Our target is a sulfurtransferase.

Target sequence: MAVPALTDPLVSPLWLRAMLGRPDVKLVDASWHMPAAKRDAKAEFAAKRIPGAVFFDIDGISDPDTDLPHMLPSPQGFAAAVSALGIGSADAVVVYDSTGLFSAARAWWMFRVFGHDDVYVLDGGLPGWIAAGGELASGTPEAPARAAFRAQYRADMVRSADDLKTNLETGAEQVLDARAAARFTGSVPEPRAGLRSGHIPGARNLPFNELLASETQQMLEGEALRARYMAAGIDLSRPVVTSCGSGVTAAVLALGLHRLGVSDVALYDGSWTEWGGREDLPLETGNAA

Starting minibinder: MNIETATREELLLAMYEKAEALYRKARAEKGEKGYVEPSDFPGDPKILAEVERLKAAADKRLQ

In silico complex, binder last:
């Protein structure tokens, strides 16, 4: 490993400042914005980034053979993409986004799904880095030298619609939905046309922003973080599957569980975009049971 | 830890632990009021110097 195994998946701007410029530490801007925001994450990266960062295109590093958004690429597709970004299997990877803690969690989860555990998220993201007095870079980034990344797919970290359908009968895993409460209950229509409103039967709801400090978008820690999951009705000693609209914010819930030392966590990658669009799958509305 | 004989991995872990402890202390004192800023470290110049010393020693192991 490029650095010793760290105990917290979130790392500070102070530590990162000390680690910048090291050839075995790779910095990834995984900024992504909802289409309605009308922002261009790649253009923003070119204008303002942490020195040495490469851009991880969440929409581009995805399965090209589906209409579902941001579905995981093949292991070969992921390996090729991150190798082209200069990221090798021996590197420590630090991921951030321009929001604070949002899409960075998705990229973090993707690295782990493909067998790379030496991956961390910058606490407070780009805003936290700037506030801590971190230096910034701008302009056309230098093309990194290609590296060698080997992907080893971890099926146990991913769930399909069929897996969740089976789970309706077995009850083996707790489904935790990261969407806003109004979408979970079905009291507002889904933003994407053609989707039913509601949630996967038996799911619990924990809107992902409830894991974050409201002023800074920094993830809670310790007992405060644990309490959020328990208040949502989650038994931290049992397996959890996280879900959301399209697989981005479900990763924030997965990161929080990982921070608490919960190891039996998977993500339903298709999320509500898939489930809500399939007439053959059951749903519930209203508050969690 | 003996900096003269410590491995690169030991030095990097020690640097991590000191940097994170300093940051978390500042963050706890700040609460939810805002991000940690450089002014939030005025009481611990020796710890910052130790983080830099550990980094320099670890970098020297790459030579």
């Amino acid at each position: 490993m490029a650095v010793p195994a760290l105990t917290d998946p979130l790392v500070s701007p102070l530590w990162l400042r000390a680690m910048l410029g090291r050839p075995d530490v790779k910095l990834v801007d995984a900024s992504w914005h909802m289409p309605a925001a009308k922002r261009d994450a790649k253009a923003e990266f070119a204008a303002k980034r942490i020195p040495g960062a490469v851009f991880f295109d969440i929409d581009g590093i995805s399965d090209p053979d589906t209409d579902l958004p941001h579905m995981l690429p093949s292991p070969q597709g992921f390996a090729a993409a991150v190798s082209a970004l200069g990221i090798g299997s021996a590197d420590a990877v630090v991921v951030y986004d321009s929001t604070g803690l949002f899409s960075a969690a998705r990229a973090w989860w993707m690295f782990r799904v493909f067998g790379h555990d030496d991956v961390y998220v910058l606490d407070g993201g780009l805003p936290g880095w700037i506030a801590a007095g971190g230096e910034l870079a701008s302009g056309t980034p230098e093309a990194p030298a290609r590296a060698a990344f080997r992907a080893q797919y971890r099926a146990d970290m991913v769930r399909s619609a069929d897996d969740l359908k089976t789970n309706l009968e077995t009850g083996a895993e707790q489904v935790l939905d990261a969407r806003a409460a109004a979408r979970f209950t079905g009291s507002v229509p889904e933003p994407r046309a053609g989707l039913r409103s509601g949630h996967i039967p038996g799911a619990r709801n924990l809107p992902f922003n409830e894991l974050l400090a409201s002023e800074t978008q920094q993830m809670l820690e310790g007992e405060a973080l644990r309490a959020r999951y328990m208040a949502a009705g989650i038994d931290l000693s049992r397996p959890v599957v996280t879900s959301c609209g399209s697989g981005v914010t479900a990763a924030v819930l997965a990161l929080g569980l990982h921070r608490l030392g919960v190891s039996d966590v998977a993500l339903y990658d298709g999320s509500w975009t898939e489930w809500g669009g399939r007439e053959d799958l059951p749903l519930e509305t209203g508050n969690a049971a | 830890m003996n900096i003269e004989t410590a491995t690169r991995e030991e030095l990097l872990l020690a640097m991590y632990e000191k940097a994170e402890a300093l940051y978390r202390k500042a963050r706890a004192e700040k609460g939810e009021k805002g991000y940690v800023e450089p002014s939030d470290f005025p009481g611990d110049p020796k710890i910052l110097a130790e983080v830099e010393r550990l980094k320099a020693a670890a970098d020297k192991r790459l030579q």

Every structure and binding change here is a computational prediction, not a measurement.

The starting design is our first reference, and the first trial combines E9R, Y16F and R27A in its helix 1. E9 rests against target P4, Y16 against L6 and W15, and R27 pairs with D123 and contacts Q218 and M219. In this variant, the binder's predicted hold on the target is far weaker. No reliable bound structure emerges. Losing the R27 salt bridge may matter, but the three effects cannot be separated.

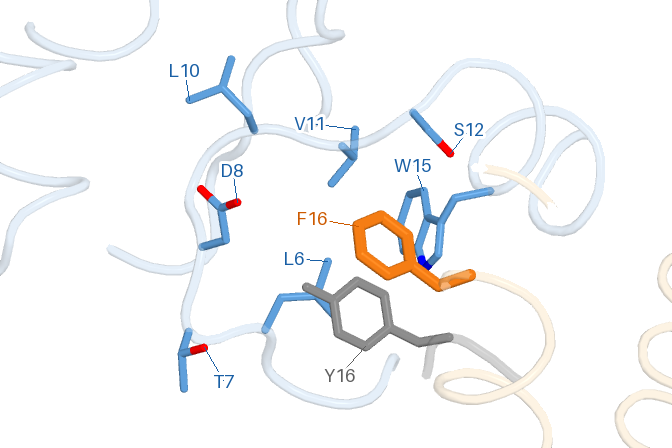
Y16F near target L6, D8 and W15, with the old side chain gray, the new one orange and target residues blue. Only one of the repeated predictions is pictured each time, with dashes for its possible hydrogen bonds; a bond that most other predictions lack is treated as absent in the text.

Next comes K55R in helix 2, where the lysine lies against target A18. The binder bearing K55R is predicted to engage the target more tightly than the reference does. Arginine keeps that contact and hydrogen-bonds to the A18 backbone, probably helped by its broad guanidinium group. This becomes the reference.

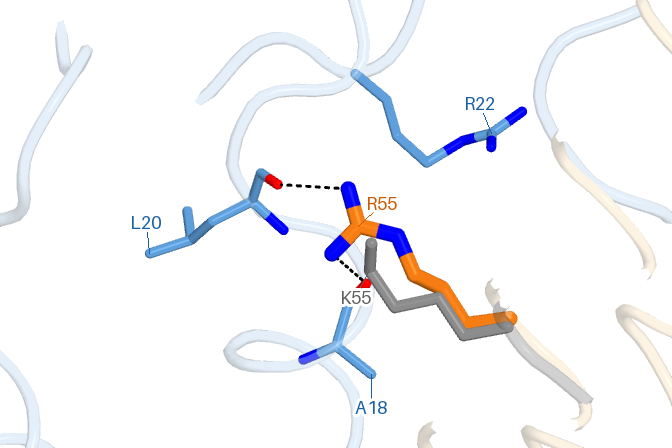
K55R near target A18 and R22.

Y35S changes a loop tyrosine that touches target P127, G128, A131, T216 and Q218 and hydrogen-bonds to the T216 backbone. Carrying Y35S, the binder forms a far weaker modelled interaction than the reference. Its placement becomes uncertain. Serine keeps a hydroxyl, but presumably cannot span the surface the ring covers.

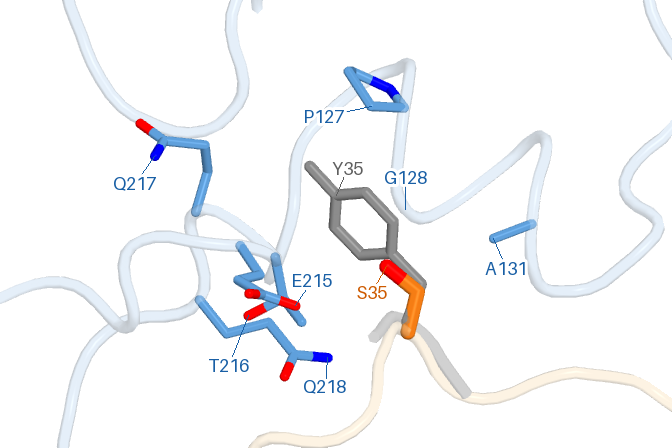
Y35S near target P127, G128, A131, T216 and Q218.

Now we pair L13H in helix 1 with L48V in helix 2. These leucines contact target P4 and L14, respectively. The pair is predicted to impair binding. H13 still meets P4, but V48 leaves L14 and only grazes R17. Binder E9 also loses P4, and Y16 loses a hydrogen bond to the target's D8 backbone. Valine may be too short, though histidine could share the blame.

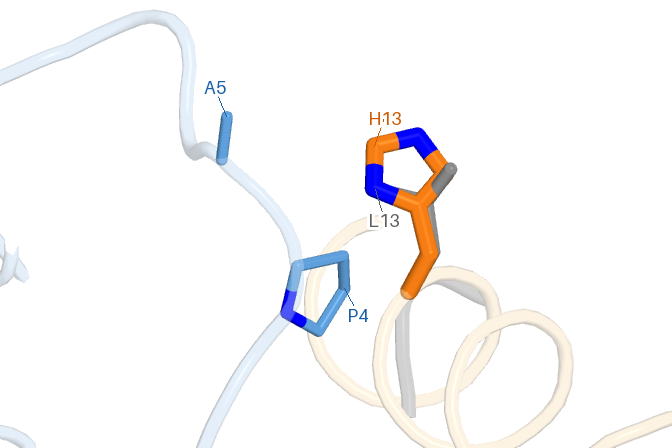
L13H near target P4 and A5.

The next trial makes Y16E and Y23I in helix 1. Y16 contacts target L6, W15 and D8, while Y23 lies against S12 and P13 and hydrogen-bonds to D123 and Q218. For this variant, predicted affinity is far lower than the reference's. The model finds no convincing arrangement. Both rings are gone and a charge faces a largely nonpolar patch, and either could contribute.

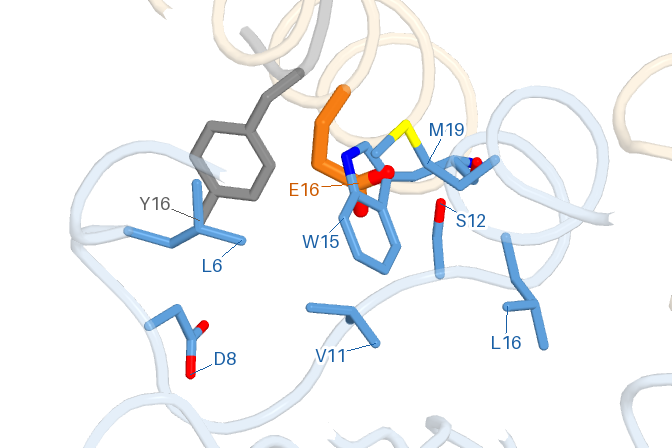
Y16E, overlaid on the reference pose, near target L6, D8 and W15.

Consider R27G alone. In the reference, this helix 1 arginine forms salt bridges with target D123 and E221, leans on Q218 and hydrogen-bonds to the M219 backbone. My read of the prediction is a large loss in affinity. No dependable complex results. Glycine cannot pair with those acids and may also loosen the helix. Alanine, tried earlier in combination, likewise lacks the charge and reach.

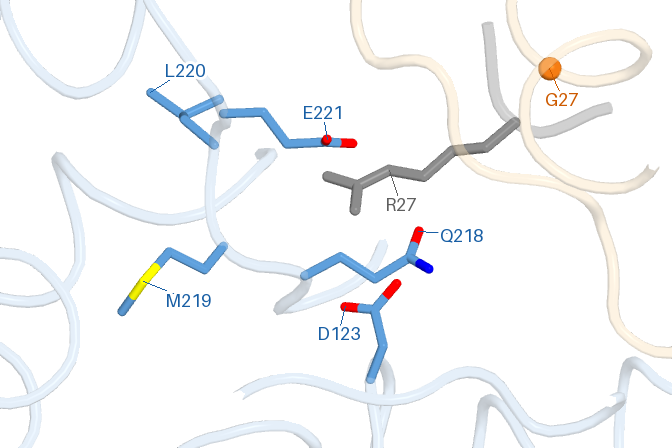
R27G, overlaid on the reference pose, near target D123, Q218, M219 and E221.

Y16Q returns to the helix 1 tyrosine that sits on target L6 and W15 and bonds to the D8 backbone. In this variant, the computed hold on the target is weaker. Glutamine still touches L6 and W15, and trades the D8 bond for hydrogen bonds to W15 and the P4 backbone. Binder Y23 and E32 gain contacts too. These apparently cannot make up for tyrosine's broad ring and the bond made by its side of the interface to D8.

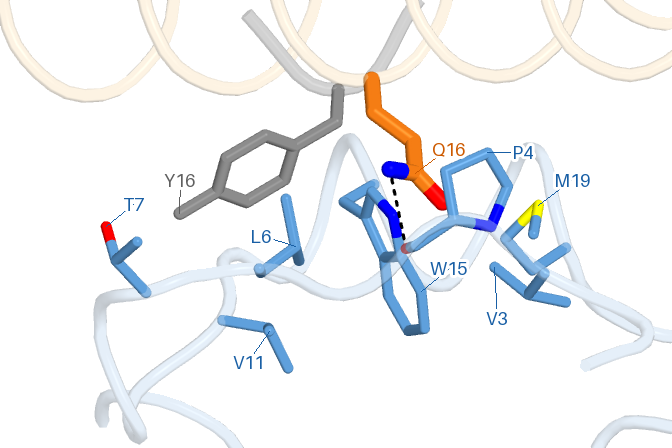
Y16Q near target P4, L6 and W15.

We now combine L13W and M15K in helix 1, where L13 touches target P4 and M15 touches A18 and M19. The binder bearing both is expected to engage the target far less tightly than the reference does. It has no well-defined position. Tryptophan may crowd P4, or lysine may bring charge to a nonpolar surface.

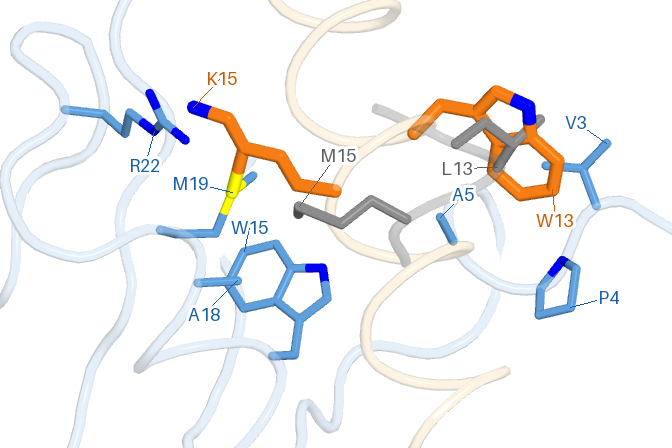
L13W and M15K near target P4, A18 and M19.

V36T and E37S come next, together with R55K. The two loop residues only brush target A131 and A132, while R55 in helix 2 bonds to the A18 backbone. Carrying all three, the binder forms a far weaker predicted interaction than the reference. The complex is poorly defined. Reversing K55R probably costs something, but the starting design has an interface with lysine there, so the loop substitutions may contribute.

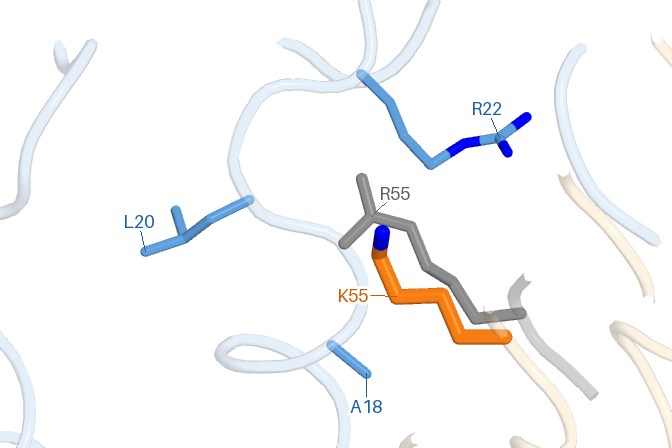
R55K near target A18 and R22.

Another trial joins R55K with A19L in helix 1 and L62R in helix 2. R55 contacts target A18, A19 nestles against L14 and W15, and L62 skims R22. This combination is predicted to impair binding severely. No trustworthy pose is found. Leucine may be too bulky for alanine's space, and R62 may repel target R22, but neither is tested alone.

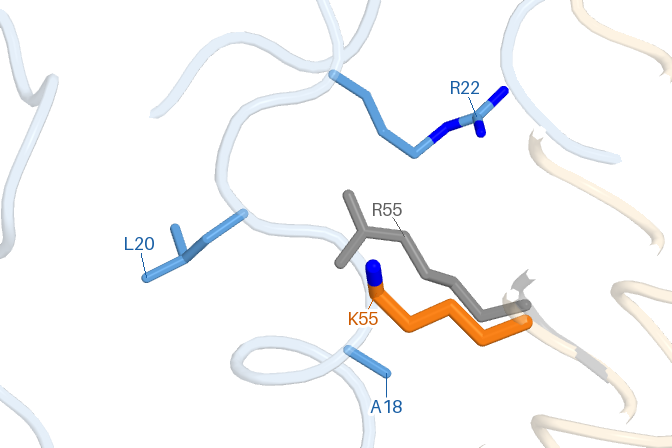
R55K, overlaid on the reference pose, near target A18 and R22.

Y23L changes only the helix 1 tyrosine that covers target S12 and P13 and hydrogen-bonds to D123 and Q218. Computed affinity for this variant is far lower than the reference's. The model cannot place it with confidence. Like isoleucine earlier, leucine offers neither ring nor hydroxyl, suggesting that hydrophobic bulk is not enough here.

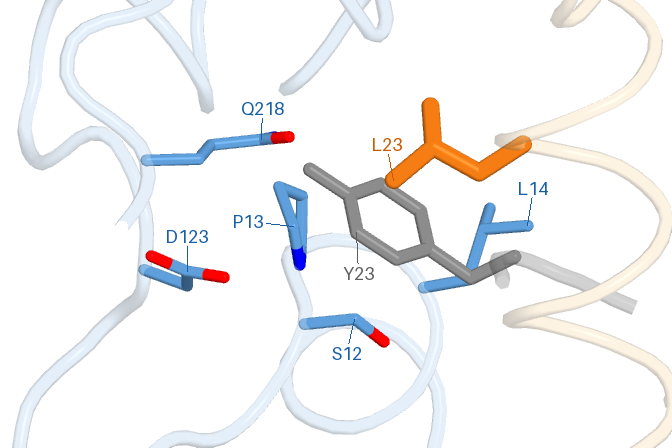
Y23L near target S12, P13, D123 and Q218.

Now take A19S, K33E and V51I together. A19 in helix 1 meets target L14 and W15, K33 in the loop has no lasting contact, and V51 in helix 2 grazes A18. My read of the model is a gain in affinity. S19 keeps both contacts, E33 brushes E215, I51 lightly touches L14 and A18, and binder Y23 now also rests against D123. A snugger fit is plausible, though no single substitution can take the credit. All three enter the reference.

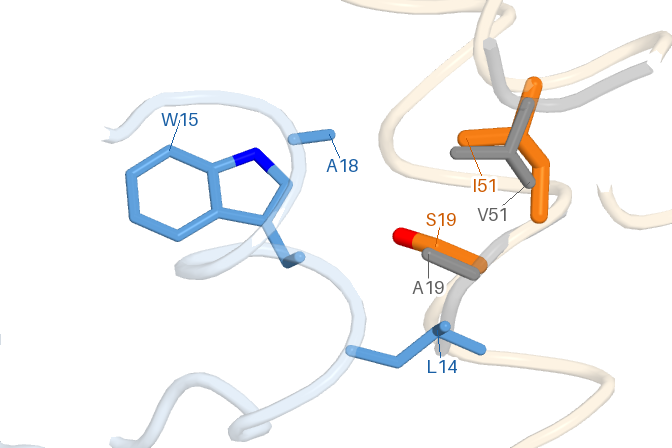
A19S and V51I near target L14, W15 and A18.

P42S changes a loop proline with no persistent target contact. In this variant, the binder's predicted hold is stronger. Serine makes no lasting contact either, so contacts do not explain the gain, although a freer loop might. We carry P42S forward.

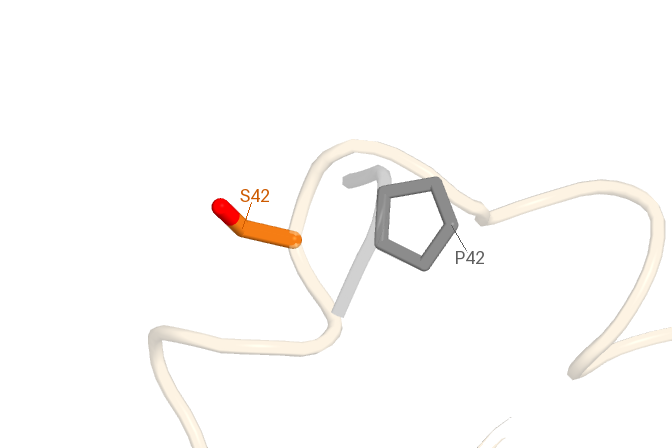
P42S with the two designs superimposed and no target residue close enough to draw.

P45E and I47T alter two helix 2 residues, neither in steady contact with the target. The binder bearing both is predicted to engage more tightly than the reference does. The new residues also stay clear, so any effect is presumably indirect, perhaps through the helix's shape or stability. Both join the reference.

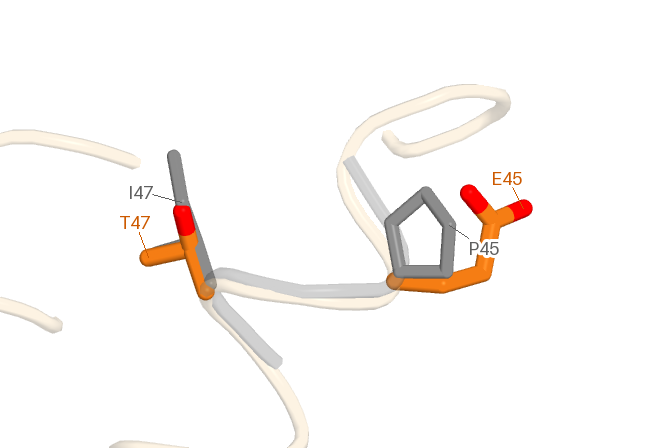
P45E and I47T, with no target residue close enough to draw.

We turn to R8N and E20A in helix 1. R8 forms a salt bridge with target D24, and E20 hydrogen-bonds to the side chain and backbone of S12. Carrying both, the binder forms a far weaker modelled interaction than the reference. N8 merely grazes M1, A20 has no steady contact, and the binder shifts, losing the bond from its Y16 to target D8 and the packing of its D59 on R22. Removing two polar anchors together probably lets it slide.

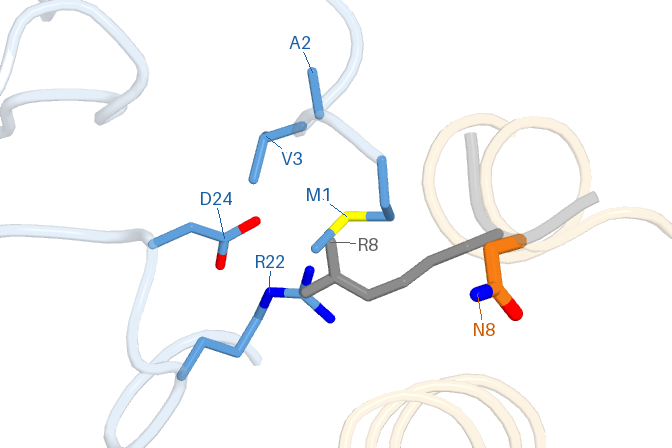
R8N near target M1, R22 and D24.

The best design carries A19S, K33E, P42S, P45E, I47T, V51I and K55R. Its interface is confidently modelled, and it is predicted to bind far better than the start.

Final sequence: MNIETATREELLLAMYEKSEALYRKARAEKGEEGYVEPSDFSGDEKTLAEIERLRAAADKRLQ

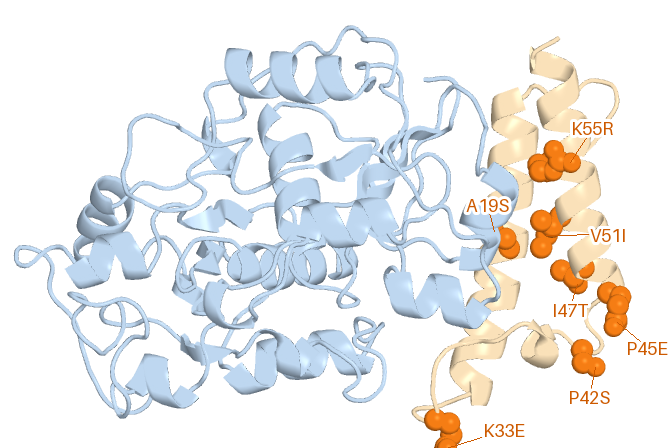
The final complex, with the target pale blue, the binder pale orange and side chains that differ from the start as orange spheres.

So what does this target want? The predictions favor three binder tyrosines: Y16 against target L6 and W15, Y23 reaching D123 and Q218, and Y35 spanning P127, G128, A131 and T216. They also favor the long, positive R27 beside target D123 and E221. Each of these positions suffers when changed alone. Arginine is preferred to lysine at binder position 55, although its bond to the target's A18 backbone is absent from the final model.

Less certainly, because the evidence comes from combinations, the predictions favor keeping binder R8 and E20 as polar anchors, nonpolar M15 and L48 against the target's L14 to M19 stretch, and a small residue at 19. They argue against shrinking the anchors, replacing the rings, or adding bulk or charge at close nonpolar contacts. The predicted gains leave the main anchors intact, and some come from residues with no steady target contact at all.